# Reshaping a minibinder against an acyl-CoA thioesterase

A tyrosine at the start of a helix marks this site on an acyl-CoA thioesterase from a Myxococcales bacterium, offering both its ring and its backbone to an 85-residue minibinder.

Target sequence: MPLRDSSDSTSSPHRDGPGLCAVRRVEVSWGDCDASGIVFYPRYYAWFDECTHALLAGVGLGHDVLRERYRLTGAPLVQAAARFRSPATYGDTLLATSRVARVGSRSFTVEHRLAIGDRGVVEGEETRVWAEATGSSPPSLRAVAIPDDVRALLLGA

Starting binder: KVKVKVSDDIEIEVEKVDEDDDDEVEVTIRFKGGHPFKKLVKDLKKKLSKKHLKKLKKKAKKEGIDIERVFALLGGGFQLDVEED

Predicted starting complex, target first:
């Protein structure tokens, strides 16, 4: 299986195997929903963000480590998309599967699938940039190459 | 397929999914920008004006898309009184 060099930075890098992946249970509370008990769709994006940070924290890339060791204030989004397949409602338990799908030179993509049993609810995609804070109050952000140790973690080492 | 640009950064896309079930739709919402995540969620909530919903409804009707399926997927009271305006 050929390993494609992902230095291309634009799209479609071929990863060497399954990227970093995690599963989380998400309980739908009333505050997530409209008056009829249907989840209001921006909540799914908040869940994607929470899942991405949990995924990173699980391999030692929590917010404190990113800030202190790598001088990141976060991994800012450059693009997010959600495809909505079926609704979730109050009282549902969603199983969120999150996976690093691609790692470019300065960016990475996380895919999320939230489901109730066999029924797909939403599929999400986040593209985030590895951006270093530069300067001081206020800091600016500059995209930099993903460090080799971080890259290995994102690829599932 | 129906696209409605909510802003320079946000686009809603609706399309029919399967020829076997003309009522099945896929709704995709795309958001671009290097904004902090909290701002992203706030912007999504802010940009769902009734004006944009009416535009989506008109375009969906022209393409034969069941707008009530779209509203059911997105929640947030979209199936509420859009004609109010």
């Amino acid at each position: 299986m050929p390993l494609r060099d992902s230095s291309d930075s634009t799209s479609s890098p071929h990863r060497d195997g399954p990227g970093l992946c995690a599963v989380r249970r998400v309980e739908v509370s009333w505050g997530d929903c409209d008056a009829s008990g249907i989840v209001f769709y921006p909540r799914y994006y908040a869940w994607f963000d929470e899942c991405t940070h949990a995924l990173l924290a699980g391999v030692g890339l929590g917010h404190d480590v990113l800030r202190e060791r790598y001088r990141l204030t976060g991994a800012p989004l450059v693009q997010a998309a959600a495809r909505f397949r079926s609704p979730a409602t109050y009282g549902d338990t969603l199983l969120a599967t999150s996976r690093v799908a691609r790692v470019g030179s300065r960016s990475f993509t996380v895919e999320h699938r939230l489901a109730i049993g066999d029924r797909g609810v939403v599929e999400g995609e986040e593209t985030r940039v590895w951006a270093e804070a530069t300067g001081s109050s206020p800091p600016s952000l500059r995209a930099v190459a993903i460090p080799d140790d971080v890259r290995a973690l994102l690829l599932g080492a | 397929k129906v696209k409605v640009k909510v802003s320079d950064d946000i686009e809603i896309e609706v399309e029919k999914v399967d020829e076997d079930d003309d009522d099945e739709v896929e709704v995709t919402i795309r958001f671009k920008g290097g904004h902090p995540f909290k701002k992203l969620v706030k912007d999504l909530k802010k940009k769902l004006s009734k004006k944009h919903l009416k535009k989506l409804k008109k375009k969906a009707k022209k393409e034969g898309i069941d707008i009530e399926r779209v509203f059911a997927l997105l929640g947030g009271g979209f199936q509420l009184d859009v004609e109010e305006d």

All structures and outcomes here were computed, not measured. At the start, binder Ile29, Leu48, Leu74 and Phe78 surrounded that tyrosine, target Tyr41. The binder's third strand paired with the target strand ending at Phe84, and its first helix lay against target Pro42 and Tyr45. Each trial modified the template, the best design so far.

## Trial 1

Introduced into the binder, valine 17 to leucine left predicted affinity about the same. This loop position went from no steady contact to merely grazing target Arg85. The template was unchanged.

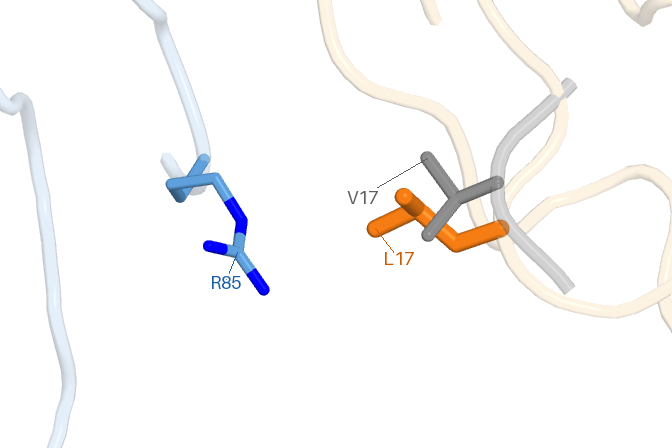
Valine 17 to leucine near target Arg85, with the old side chain gray, the new one orange and the target blue. Throughout, dashed lines are the polar contacts of just the one model drawn; the description keeps to bonds found in a majority of the models.

## Trial 2

For predicted binding, phenylalanine 31 to tyrosine was beneficial. Either strand residue made a backbone hydrogen bond with target Ala80, while binder Leu40 newly packed against target Tyr45. No contact explained the added hydroxyl's role. This variant became the template.

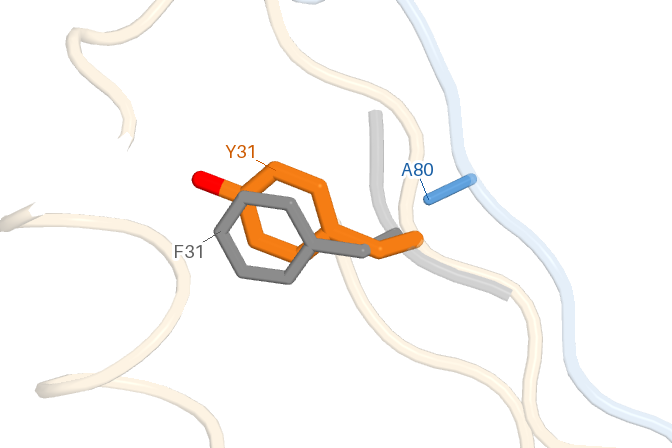
Phenylalanine 31 to tyrosine beside target Ala80.

## Trial 3

For the valine 27 to serine variant, predicted affinity declined sharply, and no reliable complex emerged. Valine had shared a backbone hydrogen bond with target Phe84 and packed against it. Small, polar serine probably supported both the strand and the packing poorly.

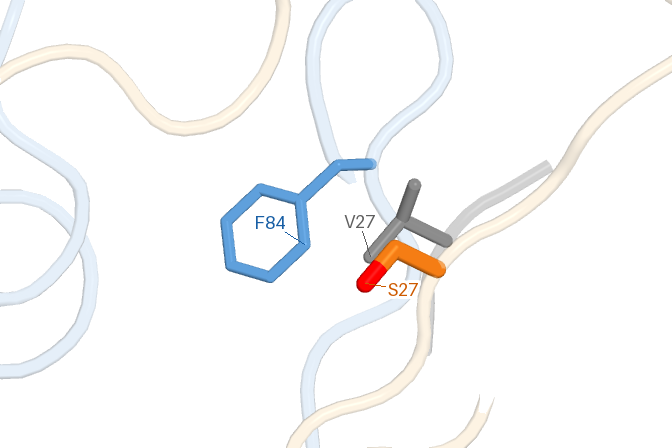
Valine 27 to serine beside target Phe84.

## Trial 4

Given glycine 33 to tryptophan, lysine 45 to methionine and glycine 76 to lysine, modelled binding dropped steeply. Position 33 lost its backbone bond to target Val78, whereas Met45 and Lys76 retained contact with target Pro42 and Asp34, respectively. The loop may have needed glycine's flexibility, though no replacement was isolated.

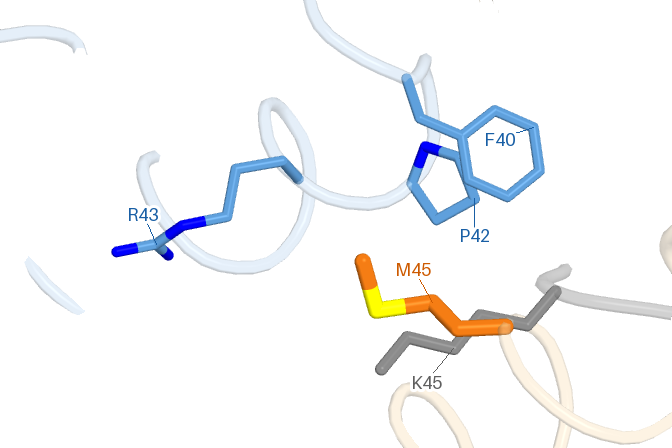
Lysine 45 to methionine near target Phe40, Pro42 and Arg43.

## Trial 5

With leucine 73 to phenylalanine, glycine 75 to methionine and phenylalanine 78 to tryptophan, the predicted interaction was weakened. Phe73 added packing against target Phe84 and Pro87, but the binder shifted, and its Val27 switched backbone partners from target Phe84 to Ala82. The combined bulk may have pushed the strands out of register.

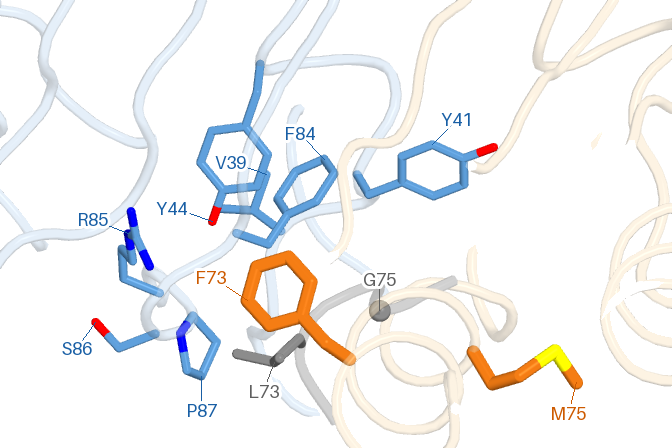
Leucine 73 to phenylalanine and glycine 75 to methionine near target Val39, Tyr41, Phe84 and Pro87.

## Trial 6

The lysine 32 to glutamate variant behaved as a compromised binder in the prediction. Both strand residues only brushed target Val78 and Gln79, so the contacts did not explain the cost of reversing the charge.

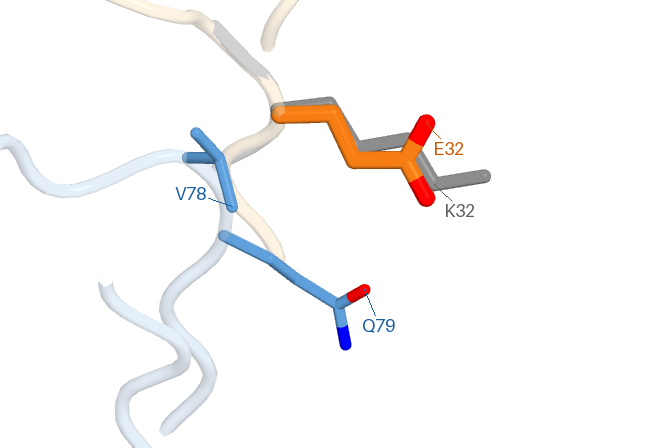
Lysine 32 to glutamate beside target Val78 and Gln79.

## Trial 7

Introduced together, tyrosine 31 to phenylalanine, glycine 33 to asparagine and leucine 44 to glutamate severely compromised predicted affinity. Positions 31 and 33 kept their backbone bonds, but position 44 lost target Tyr41, Pro42 and Tyr45. A carboxylate may suit those rings poorly, and undoing trial 2 probably contributed.

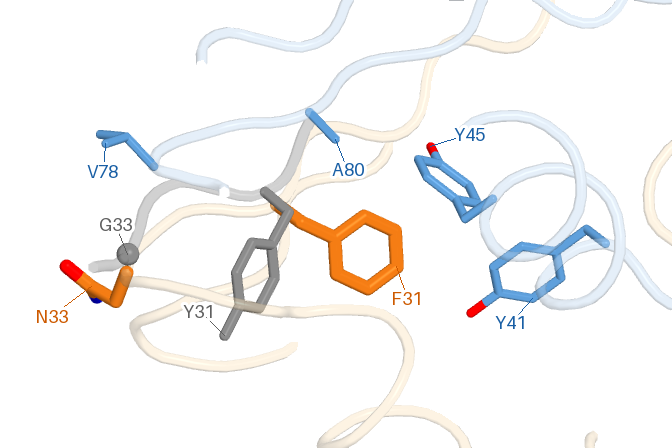
Tyrosine 31 to phenylalanine and glycine 33 to asparagine near target Tyr41, Tyr45, Val78 and Ala80.

## Trial 8

As far as computed binding went, threonine 28 to tyrosine, phenylalanine 37 to tyrosine and leucine 74 to phenylalanine were detrimental. Tyr28 gained a hydrogen bond to target Arg83, Tyr37 gained one to target Glu126, and Phe74 kept leucine's partners. The contacts left the decline unexplained, a reminder that extra bonds need not improve a design.

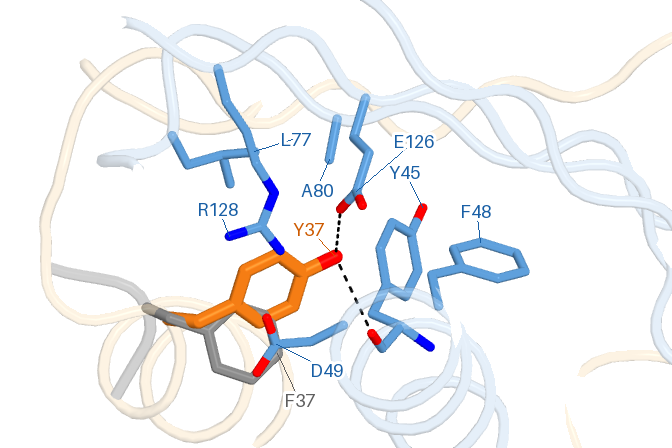
Phenylalanine 37 to tyrosine among target Tyr45, Asp49, Leu77, Glu126 and Arg128.

## Trial 9

For the phenylalanine 37 to valine variant, predicted affinity improved. This helix position gave up target Tyr45 but kept Ala46 and Asp49, while binder Lys45 regained target Phe40. A smaller hydrophobic group may have let the helix settle better. Val37 entered the template.

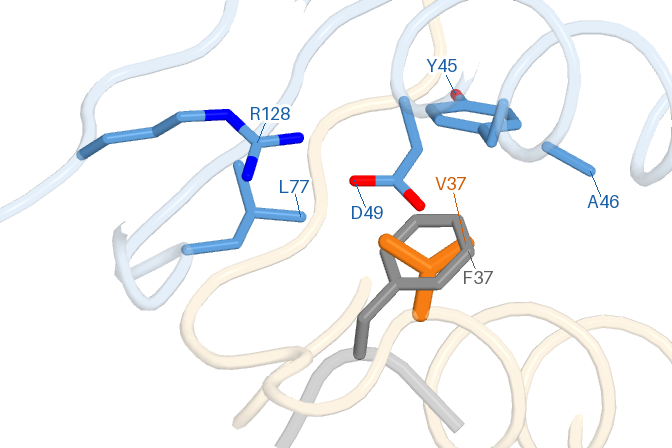
Phenylalanine 37 to valine near target Tyr45, Ala46 and Asp49.

## Trial 10

Given tyrosine 31 to phenylalanine, histidine 35 to tyrosine and valine 37 to phenylalanine, predicted binding dropped greatly. Both phenylalanines reached target Tyr45 and Leu77, but position 35 left target Pro76, and binder Leu40 and Leu44 lost packing. Reversing two earlier gains probably accounted for part of the fall.

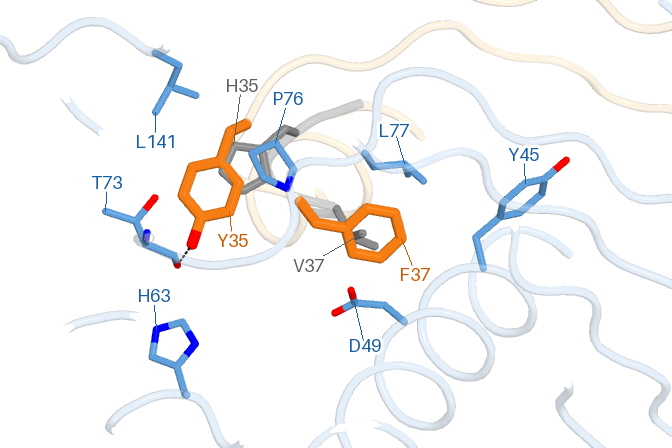
Valine 37 to phenylalanine and histidine 35 to tyrosine near target Tyr45, Pro76 and Leu77.

## Trial 11

With threonine 28 to lysine, isoleucine 29 to methionine and valine 37 to glutamine, the modelled interaction was much weakened. Position 29 lost hydrogen bonds to target Tyr45 and Ala82, and polar Gln37 held no steady contact. Removing two beta-branched residues, which favor strands, may have loosened the pairing.

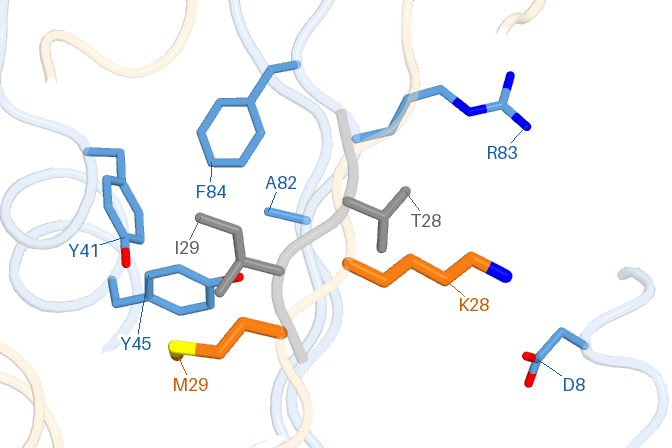
Isoleucine 29 to methionine and threonine 28 to lysine near target Tyr41, Tyr45, Ala82 and Arg83.

## Trial 12

The variant combining glycine 34 to leucine, histidine 35 to alanine and glycine 75 to alanine was predicted to be an improved binder. Leu34 took over packing against target Pro76, Ala35 made a backbone bond with target Leu77, and Ala75 rested against target Ile38. Any of these loop contacts could have helped, and all three replacements joined the template.

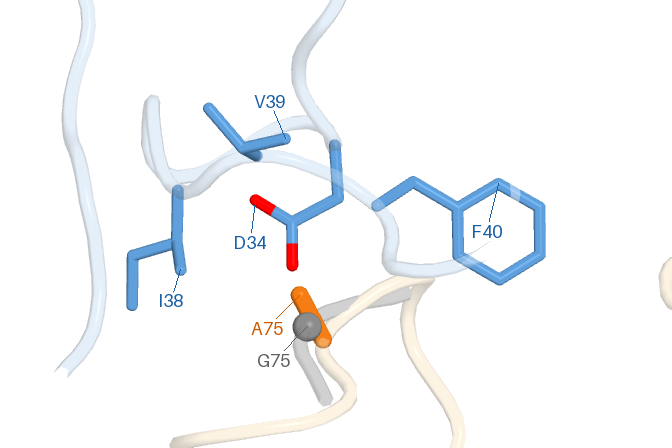
Glycine 75 to alanine near target Asp34, Ile38, Val39 and Phe40.

## Trial 13

Introduced into the binder's strand, arginine 30 to leucine roughly conserved predicted affinity. Leucine removed a positive charge near target Arg83 and packed against target Gln79 and Ala81, suggesting that the repulsion had cost little. The template kept arginine.

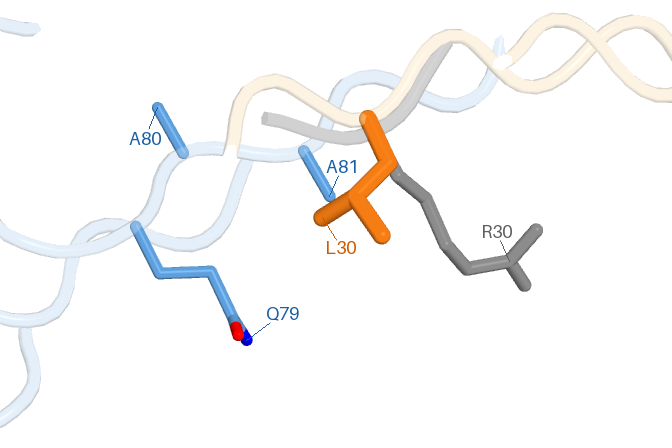
Arginine 30 to leucine beside target Gln79, Ala80 and Ala81.

## Trial 14

For expected binding, valine 41 to tyrosine was detrimental. The binder's valine had sat against target Tyr45 and Ala46, whereas the new ring met only Pro42. It was perhaps too bulky and rigid to fit between the helices.

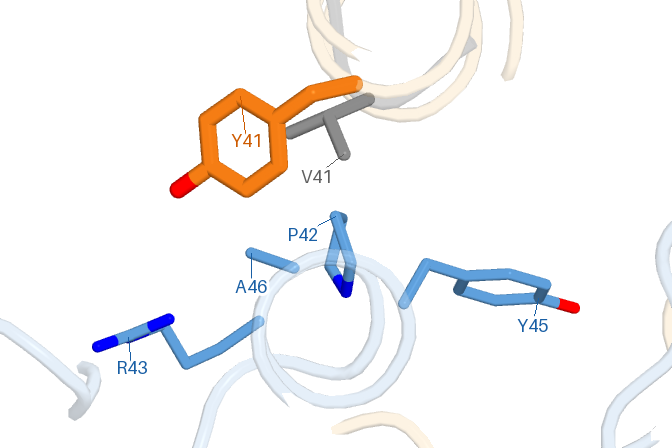
Binder valine 41 to tyrosine near target Pro42, Tyr45 and Ala46.

## Trial 15

For the variant with glutamate 26 to isoleucine, isoleucine 29 to leucine and leucine 44 to lysine, predicted affinity held about steady. Position 26 lost salt bridges to target Arg83 and Arg85, and Lys44 made no lasting contact. However, Leu29 preserved the strand's hydrogen bonds and binder Glu15 bridged to target Arg83, possibly compensating. The template stood.

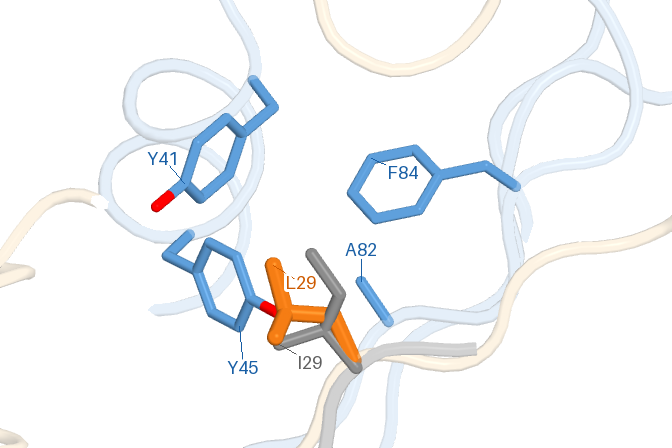
Isoleucine 29 to leucine among target Tyr41, Tyr45, Ala82 and Phe84.

## Trial 16

Given glutamate 26 to aspartate, tyrosine 31 to glutamate and leucine 48 to proline, computed binding dropped sharply, and the binder could not be placed with confidence. The original residues had engaged target Arg83, Arg85, Ala80 and Tyr41. A charge at 31 or proline's constrained backbone could have been disruptive, but the effects were inseparable.

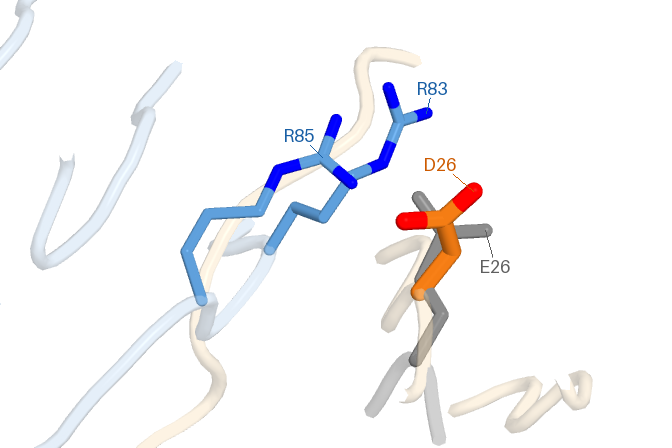
Glutamate 26 to aspartate near target Arg83 and Arg85, with the variant laid onto the template's pose.

## Trial 17

In the leucine 74 to serine variant, the predicted interaction was greatly weakened. From the third helix, leucine had packed against target Tyr41 and Phe84 and bonded to the Tyr41 backbone. Serine only skimmed target Phe40, suggesting that hydrophobic packing had held that bond in place.

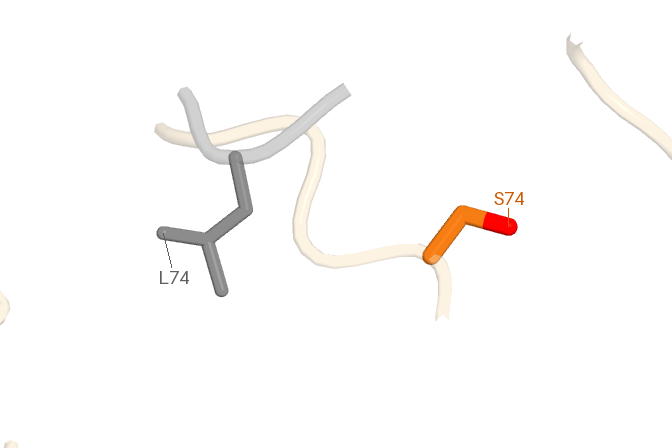
Leucine 74 to serine, with the old binder laid onto the new pose.

## Trial 18

The variant with valine 17 to leucine, proline 36 to threonine and valine 41 to methionine behaved as an improved binder in the model. Leu17, neutral alone earlier, grazed target Arg85, and Thr36 grazed target Leu77. Met41 spanned target Pro42 and Ala46, perhaps flexing where tyrosine could not, while binder Leu73 gained target Arg85 and Pro87. No single replacement could be credited, and all three were kept.

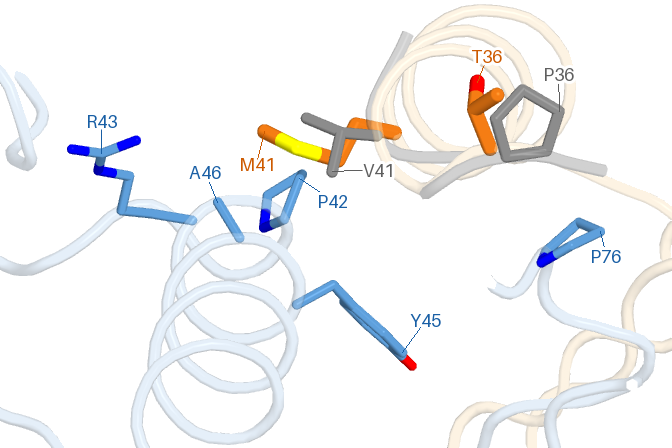
Valine 41 to methionine and proline 36 to threonine near target Pro42, Ala46 and Pro76.

## What the target wants

Trial 18 gave the best design, predicted to bind far better than the start. It carried Leu17, Tyr31, Leu34, Ala35, Thr36, Val37, Met41 and Ala75.

Final binder: KVKVKVSDDIEIEVEKLDEDDDDEVEVTIRYKGLATVKKLMKDLKKKLSKKHLKKLKKKAKKEGIDIERVFALLAGGFQLDVEED

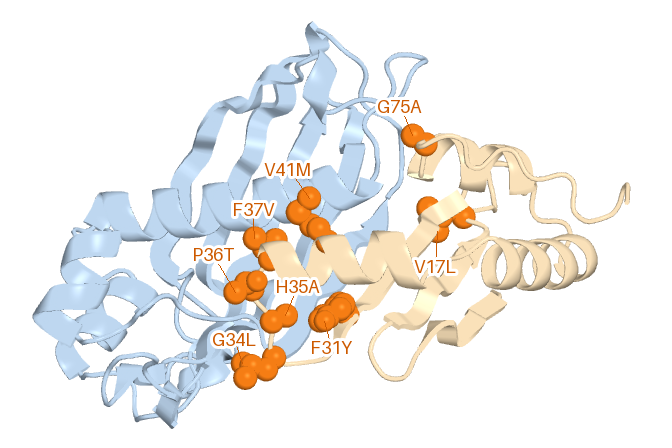
The final complex, with the target pale blue, the binder pale orange and side chains changed from the start as orange spheres.

The predictions favor a binder whose backbone at 27, 29, 31, 33 and 35 pairs with the target from Phe84 back to Leu77. Hydrophobic side chains at binder 27, 29 and 74 should cover target Tyr41 and Phe84. Tyrosine is preferred over phenylalanine at 31, lysine over glutamate at 32, and compact valine over an aromatic ring at 37. Leu34, Ala35, Met41 and Ala75 are favored too, though only on evidence from combinations.

The predictions disfavor serine at binder 27 or 74 and tyrosine at 41. Less certainly, they argue against replacing Gly33, crowding positions 73 to 78 with larger side chains, or placing glutamate at 31 or 44.